Nanobody substitutions against an RNase H type-1 domain

The target is an RNase H type-1 domain-containing protein, possibly just one domain of it. The binder is a 115-residue nanobody. All structures and binding outcomes here come from computation, and none has been measured.

Target sequence: MKVYTDGSGNGKVCYVTADGRVRIKEYENVTNNEAEYLAVLLAVKELKGNLDVYSDSQLVVQQLNRKWSIRKDRLRKYAEMIWKHCEHRRVRFYWIPREKNPAGKVLG

Starting nanobody: EVQLVESGGGLVQTGDSLRLSCAASGSSGLIIVMAWFRQAPGKQRELVARVIGETFTTYADFAKVRFTISRDTAKQTVYLQMSSLRPEDTAVYYCAVLYDGEDYWGQGTQVTVSS

Here is the predicted structure of the unmutated complex.
Amino acid sequence: MKVYTDGSGNGKVCYVTADGRVRIKEYENVTNNEAEYLAVLLAVKELKGNLDVYSDSQLVVQQLNRKWSIRKDRLRKYAEMIWKHCEHRRVRFYWIPREKNPAGKVLG
Amino acid sequence: EVQLVESGGGLVQTGDSLRLSCAASGSSGLIIVMAWFRQAPGKQRELVARVIGETFTTYADFAKVRFTISRDTAKQTVYLQMSSLRPEDTAVYYCAVLYDGEDYWGQGTQVTVSS
Repeated sequence: MKVYTDGSGNGKVCYVTADGRVRIKEYENVTNNEAEYLAVLLAVKELKGNLDVYSDSQLVVQQLNRKWSIRKDRLRKYAEMIWKHCEHRRVRFYWIPREKNPAGKVLG
Repeated sequence: EVQLVESGGGLVQTGDSLRLSCAASGSSGLIIVMAWFRQAPGKQRELVARVIGETFTTYADFAKVRFTISRDTAKQTVYLQMSSLRPEDTAVYYCAVLYDGEDYWGQGTQVTVSS
């Protein structure tokens, strides 16, 4: 199933599924990058089965695909939680431009 | 390729109501984002309302009270119910969708509100 994620530095995160589900959650005291990670974590935590996860954050996508190192401890912790929730299923992470991300239209 | 057909525009009086419709065809899956925009003469095109997924809606400030966006998912059709119309609502109203990473636009339908 395709799922689109977005996170904002004001602490709002969301995911939108290809079948039209919209989920919003708010977090206190998070950076833009942390919010982007938390949007992905929310999606993989709540959605079951094989997922194609789309984010407009190159950093999040490249770090979750293990192509970039993760230097920030809080981001590494979120990545490890995401990978744990992806065990025993196929979860793939893809980048998309912000203008093509339906989840961005929820938060904007 | 997605095609959009708008209808429901016309000439009305101040205080009247009008319902715009936009039917989408040519998609193989759910169109996640459907929206109405408008453009008055000499002004930039502006968002009126958006529906995301099945029921999540957002509105421009000027539209929040007087306009309602809705969709029929089975028909892939989006509606704009406009109430208490004012002369400043006079514009071409465009249907727009985001599908499979691409934006699609209708030809527009004219709404003219006379005093």

The target site combines strand residues (K2, Y4, V16, T17, G20, V22, I24, I96), loop residues (A18, D19, E99, K100, N101) and a helix (P102, K105, V106). The nanobody meets it with its three binding loops, CDR1, CDR2 and CDR3. Numbering is sequential along each chain, not an antibody scheme. Every substitution is in the nanobody, and each variant is compared with the parent sequence, the best design up to that point.

Variant 1. What is the predicted binding verdict on R50K + L98I? Result: unfavorable, with much weaker binding. In CDR2, R50 lies against target K105 despite their like charges, whereas K50 hydrogen-bonds to its backbone. In CDR3, I98 leaves target K100 and P102 for K105. Binder I52 also loses target V16, and binder G101 its backbone hydrogen bond to target K100. These losses may outweigh the new bond. The parent stays.

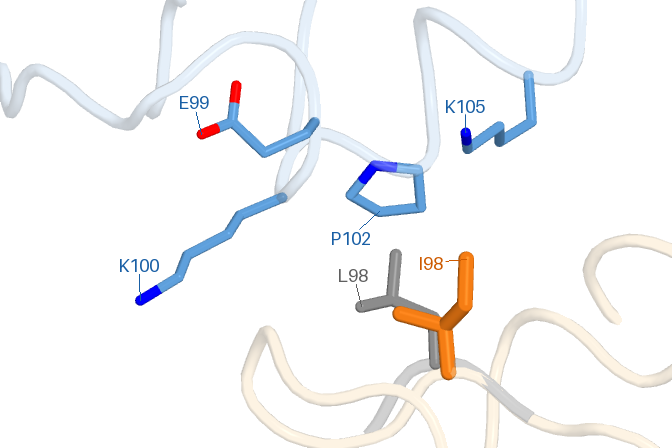
L98I near target K100, P102 and K105, with the old side chain gray, the new one orange and target residues blue. The close-ups each come from a single predicted structure, whose polar contacts are dashed; the text goes by what most predictions agree on, which may be fewer bonds.

Variant 2. Before L30F + I52P goes on the order sheet, is it predicted to hurt binding? Result: yes, badly. In the parent, L30 (CDR1) rests on target D19, and I52 (CDR2) on target V16, K105 and V106. The variant has no reliable placement on the target. Phenylalanine adds bulk and proline constrains the backbone, but neither can be singled out. The parent stays.

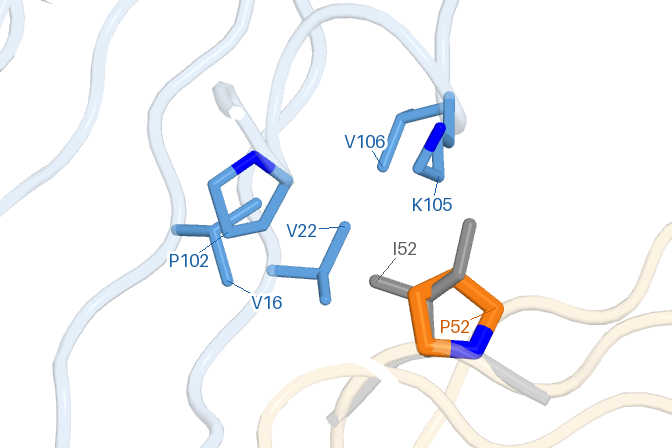
I52P, overlaid on the parent's pose, near target V16, K105 and V106.

Variant 3. Does I52L + L98I reduce predicted affinity? Result: yes, it seems to fall sharply. Both substitutions keep size and hydrophobicity while moving a side-chain branch, yet no dependable binding arrangement emerges. Shape may therefore matter where the parent meets target V16 and the helix. The parent is kept.

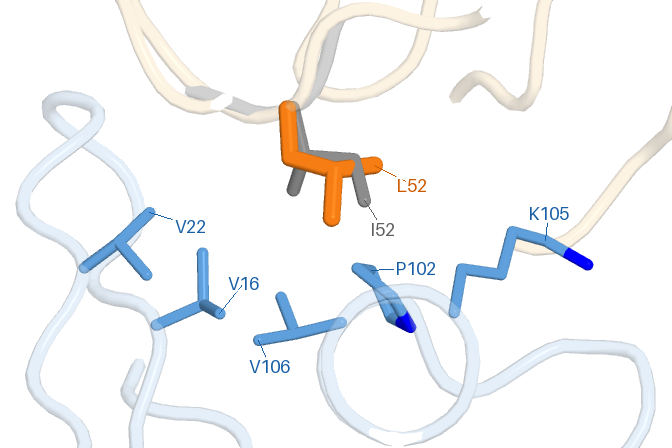
I52L, overlaid on the parent's pose, beside target V16, K105 and V106.

Variant 4. What would you expect L98E to do to binding strength? Result: probably weaken it. Leucine covers target K100 and P102, while glutamate instead forms a salt bridge with target K105. Binder V33 loses its contact with that lysine, and binder R50's charge is no longer close to it. The improved charge pairing apparently cannot repay the lost packing, so the parent stays.

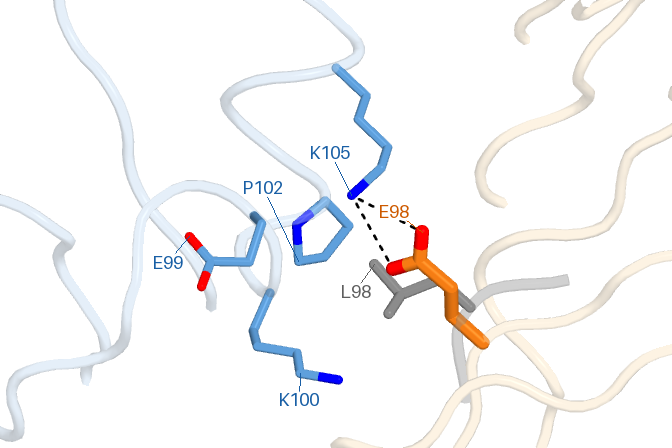
L98E among target E99, K100, P102 and K105.

Variant 5. What is the modelled verdict on R50H + G53E, both in CDR2? Result: unfavorable, with far weaker binding. The parent's R50 reaches target K105, and its G53 only grazes target G20 and V22. The variant finds no convincing placement. Histidine's shorter reach or crowding by glutamate could be responsible. Neither is retained.

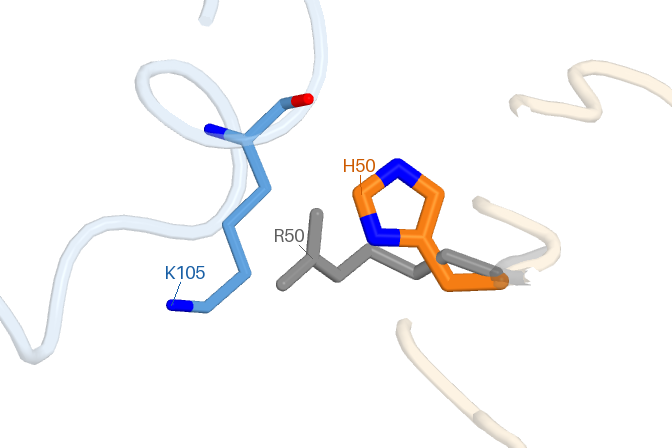
R50H, overlaid on the parent's pose, next to target K105.

Variant 6. Before ordering L30V, should we expect binding to suffer? Result: yes, it is predicted to weaken. Leucine leans on target D19, whereas the shorter valine only brushes target A18 and D19. Binder I52 also loses target V16. Side-chain reach seems to count at this loop, and the parent stays.

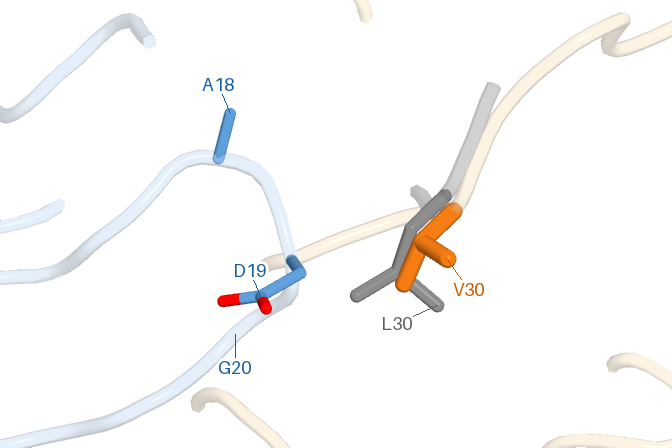
L30V beside target A18, D19 and G20.

Variant 7. Does G53S lower computed affinity? Result: yes, it seems to decrease. Where glycine made only faint contact, serine presses on target G20 and hydrogen-bonds to its backbone. However, binder I32 loses target Y4 and P102, and binder I52 loses target V16. A side chain here may nudge the binder off its hydrophobic contacts. The parent is kept.

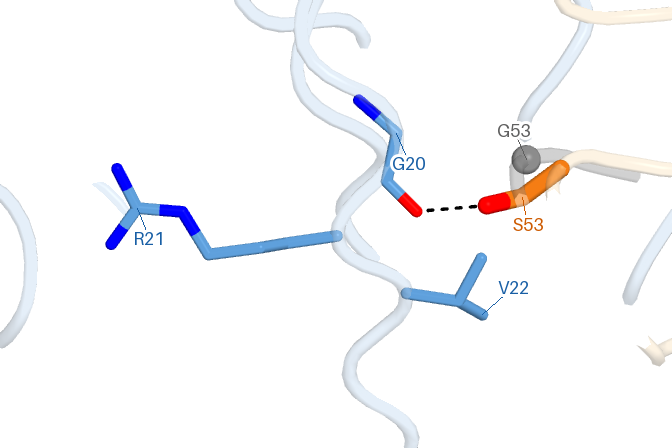
G53S beside target G20, R21 and V22.

Variant 8. What would you expect from I52L + L98N? Result: probably much weaker binding. Leucine reshapes the side chain facing target V16, K105 and V106, and asparagine puts a polar amide where L98 met target K100 and P102. No trustworthy complex is obtained, so contacts cannot divide the blame. The parent stays.

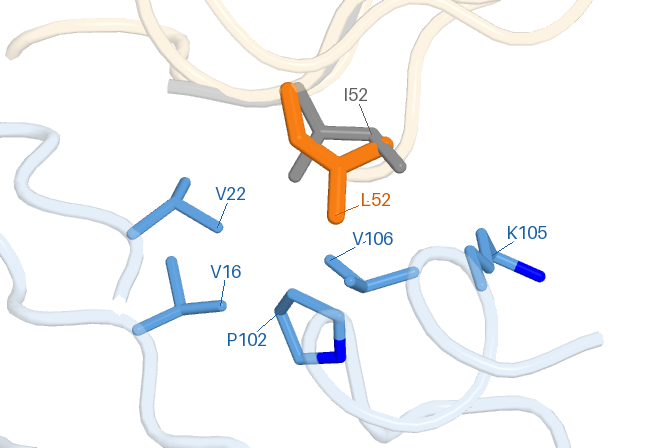
I52L, superimposed on the parent's pose, near target V16, K105 and V106.

Variant 9. What is the predicted verdict on I52M + F56S, both in CDR2? Result: unfavorable, by a wide margin. The parent's F56 lies across target V22, I24 and V106, sharing V106 with binder I52. The variant has no well-defined position on the target. Small, polar serine and flexible methionine plausibly cover this hydrophobic patch poorly. Neither is carried forward.

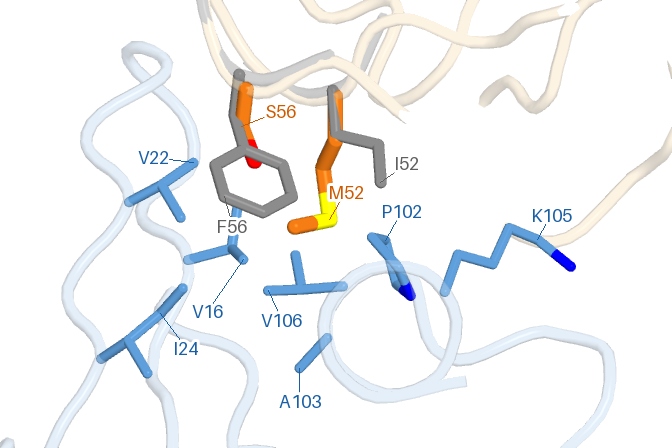
I52M + F56S, overlaid on the parent's pose, near target V16, V22, I24 and V106.

Variant 10. Before G101L is ordered, is it predicted to hurt binding? Result: no, it helps. This CDR3 glycine makes a backbone hydrogen bond to target K100. Leucine gives that up but reaches target I96, while binder D103 gains a salt bridge with target K100. The likely benefit is an added hydrophobic contact with the lysine still engaged. This variant becomes the parent.

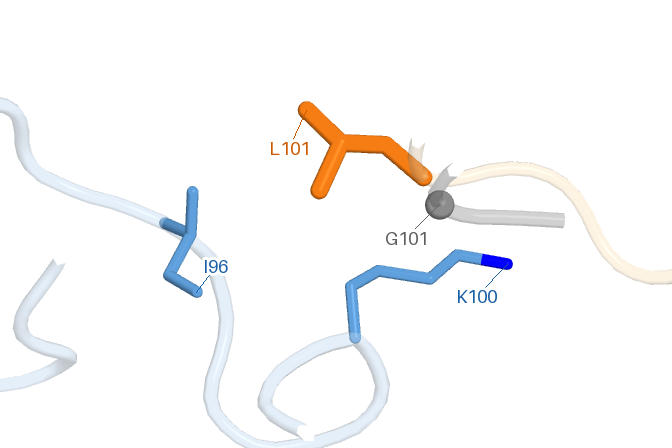
G101L near target I96 and K100.

Variant 11. Does L30I + L101G reduce modelled affinity? Result: yes, it seems to drop steeply. I30 still touches target D19. G101 recovers its hydrogen bond to target K100 but gives up target I96. Undoing the gain of variant 10 probably explains part of the drop, though isoleucine may contribute too. The parent keeps L30 and L101.

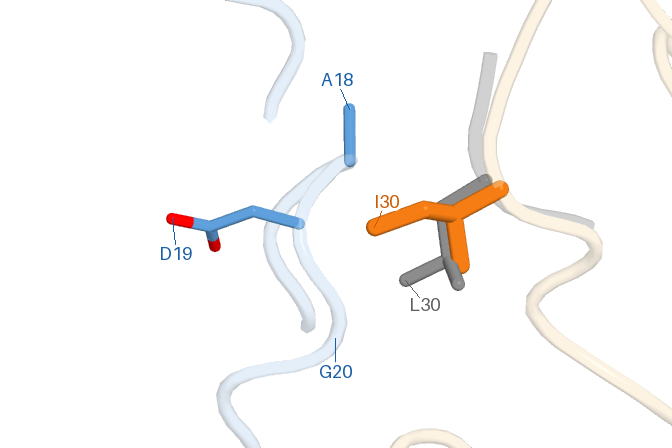
L30I beside target A18, D19 and G20.

Variant 12. What would you expect R50T + I52F to do to binding? Result: probably weaken it greatly. Both parent residues contact target K105. Threonine is much shorter than arginine, and phenylalanine may be too bulky for the space by target V16 and V106. With no reliable bound arrangement, these explanations remain guesses. The parent stays.

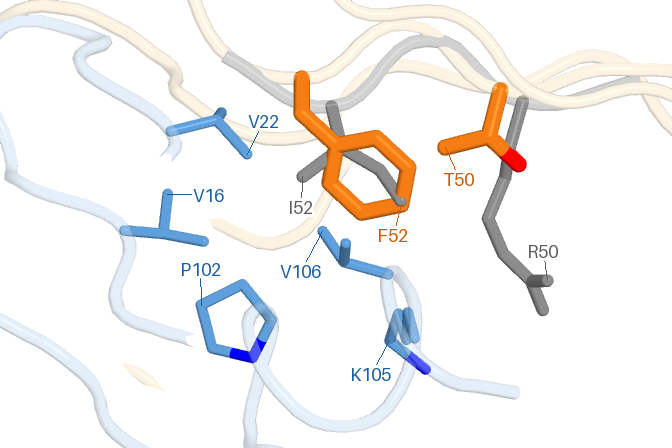
R50T + I52F near target V16, K105 and V106.

Variant 13. What is the computed verdict on I32L + T55G? Result: favorable, with stronger binding. In CDR1, L32 keeps isoleucine's contacts with target Y4, A18 and P102 and adds target V16. In CDR2, position 55 has no persistent target contact before or after. Leucine may fill the hydrophobic patch better, but glycine could also help by freeing the loop. Both enter the parent.

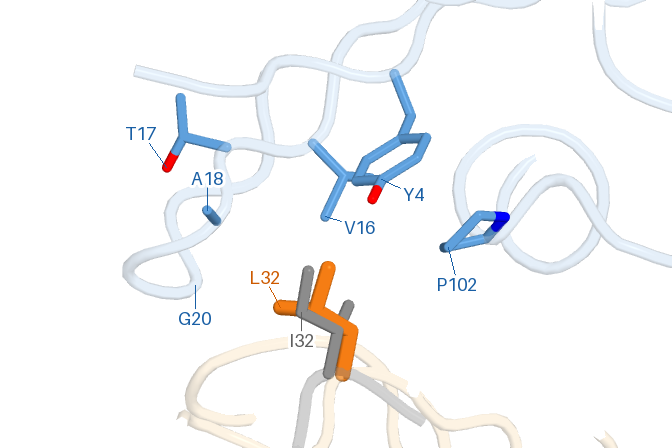
I32L among target Y4, V16, A18 and P102.

Variant 14. Before ordering E54V + E102R, should we expect harm to binding? Result: no, it is predicted to improve. In CDR2, V54 lies against target G20 and keeps the backbone-to-backbone hydrogen bond, just as glutamate did. In CDR3, E102, initially salt-bridged to target K100, only skims it in this parent, and R102 has no lasting contact. The contacts do not explain the gain. Both substitutions are carried forward.

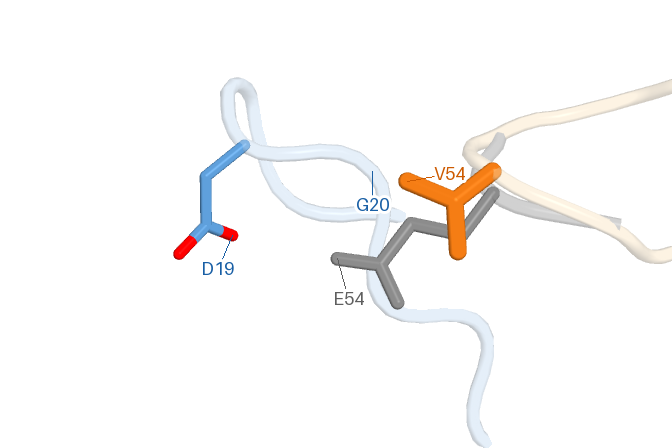
E54V beside target D19 and G20.

Variant 15. Does F56P + L98I reduce predicted affinity? Result: yes, it seems to fall a long way. P56 keeps target V22 but loses target I24 and V106. I98 trades leucine's hold on target K100 and P102 for glancing contacts with target E99, K100 and K105. Packing thins in both places, which probably accounts for the loss. The parent stays.

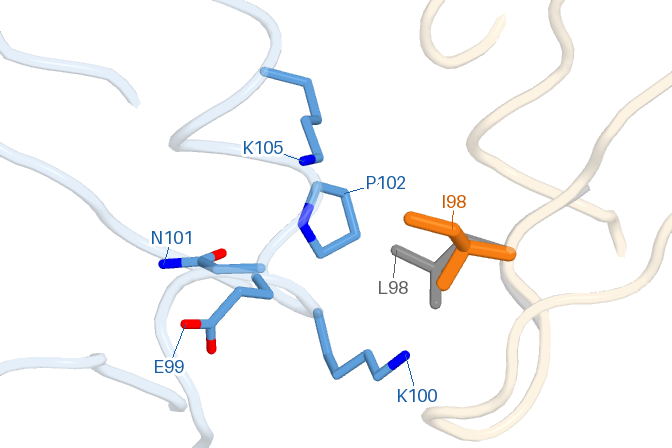
L98I near target E99, K100, P102 and K105.

Variant 16. What would you expect L30I + L101E to do to binding strength? Result: probably weaken it. I30 maintains the contact with target D19. E101 leaves target I96 for a salt bridge with target K2 and a hydrogen bond to target Y4. These polar bonds may be worth less than leucine's packing, although L30I is never tested alone. The parent is kept.

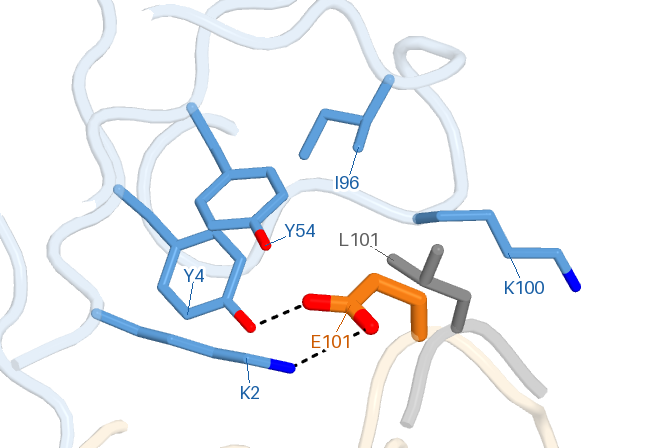
L101E near target K2, Y4 and I96.

The best design overall is variant 14, which carries I32L + E54V + T55G + G101L + E102R. It is predicted to bind far better than the starting nanobody, with a confidently modelled interface.

Final nanobody: EVQLVESGGGLVQTGDSLRLSCAASGSSGLILVMAWFRQAPGKQRELVARVIGVGFTTYADFAKVRFTISRDTAKQTVYLQMSSLRPEDTAVYYCAVLYDLRDYWGQGTQVTVSS

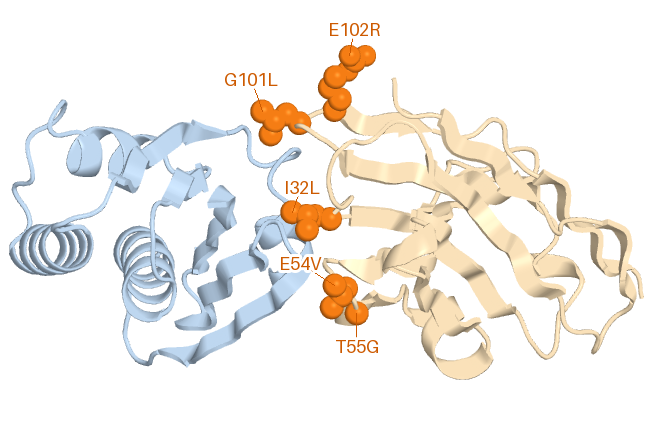
The whole final complex, with the target pale blue, the binder pale orange and side chains that differ from the start as orange spheres.

The predictions favor well-fitted hydrophobic side chains across this site. In CDR1, that means L30 against target D19, L32 over target Y4, V16, T17, A18 and P102, and V33 against target P102 and K105. In CDR2, it means I52 on target V16, K105 and V106, and the broad ring of F56 on target V22, I24 and V106. In CDR3, it means L98 on target K100 and P102, and L101 on target I96.

Polar support comes from binder 54's backbone bond to target G20 and binder D103's salt bridge with target K100. The predictions also favor keeping glycine at binder 53 and arginine at binder 50, despite the like charge of target K105. The evidence for R50, I52 and F56 comes only from paired substitutions.

They disfavor shortening binder L30, treating leucine and isoleucine as interchangeable, and buying a new hydrogen bond or salt bridge at the cost of hydrophobic packing.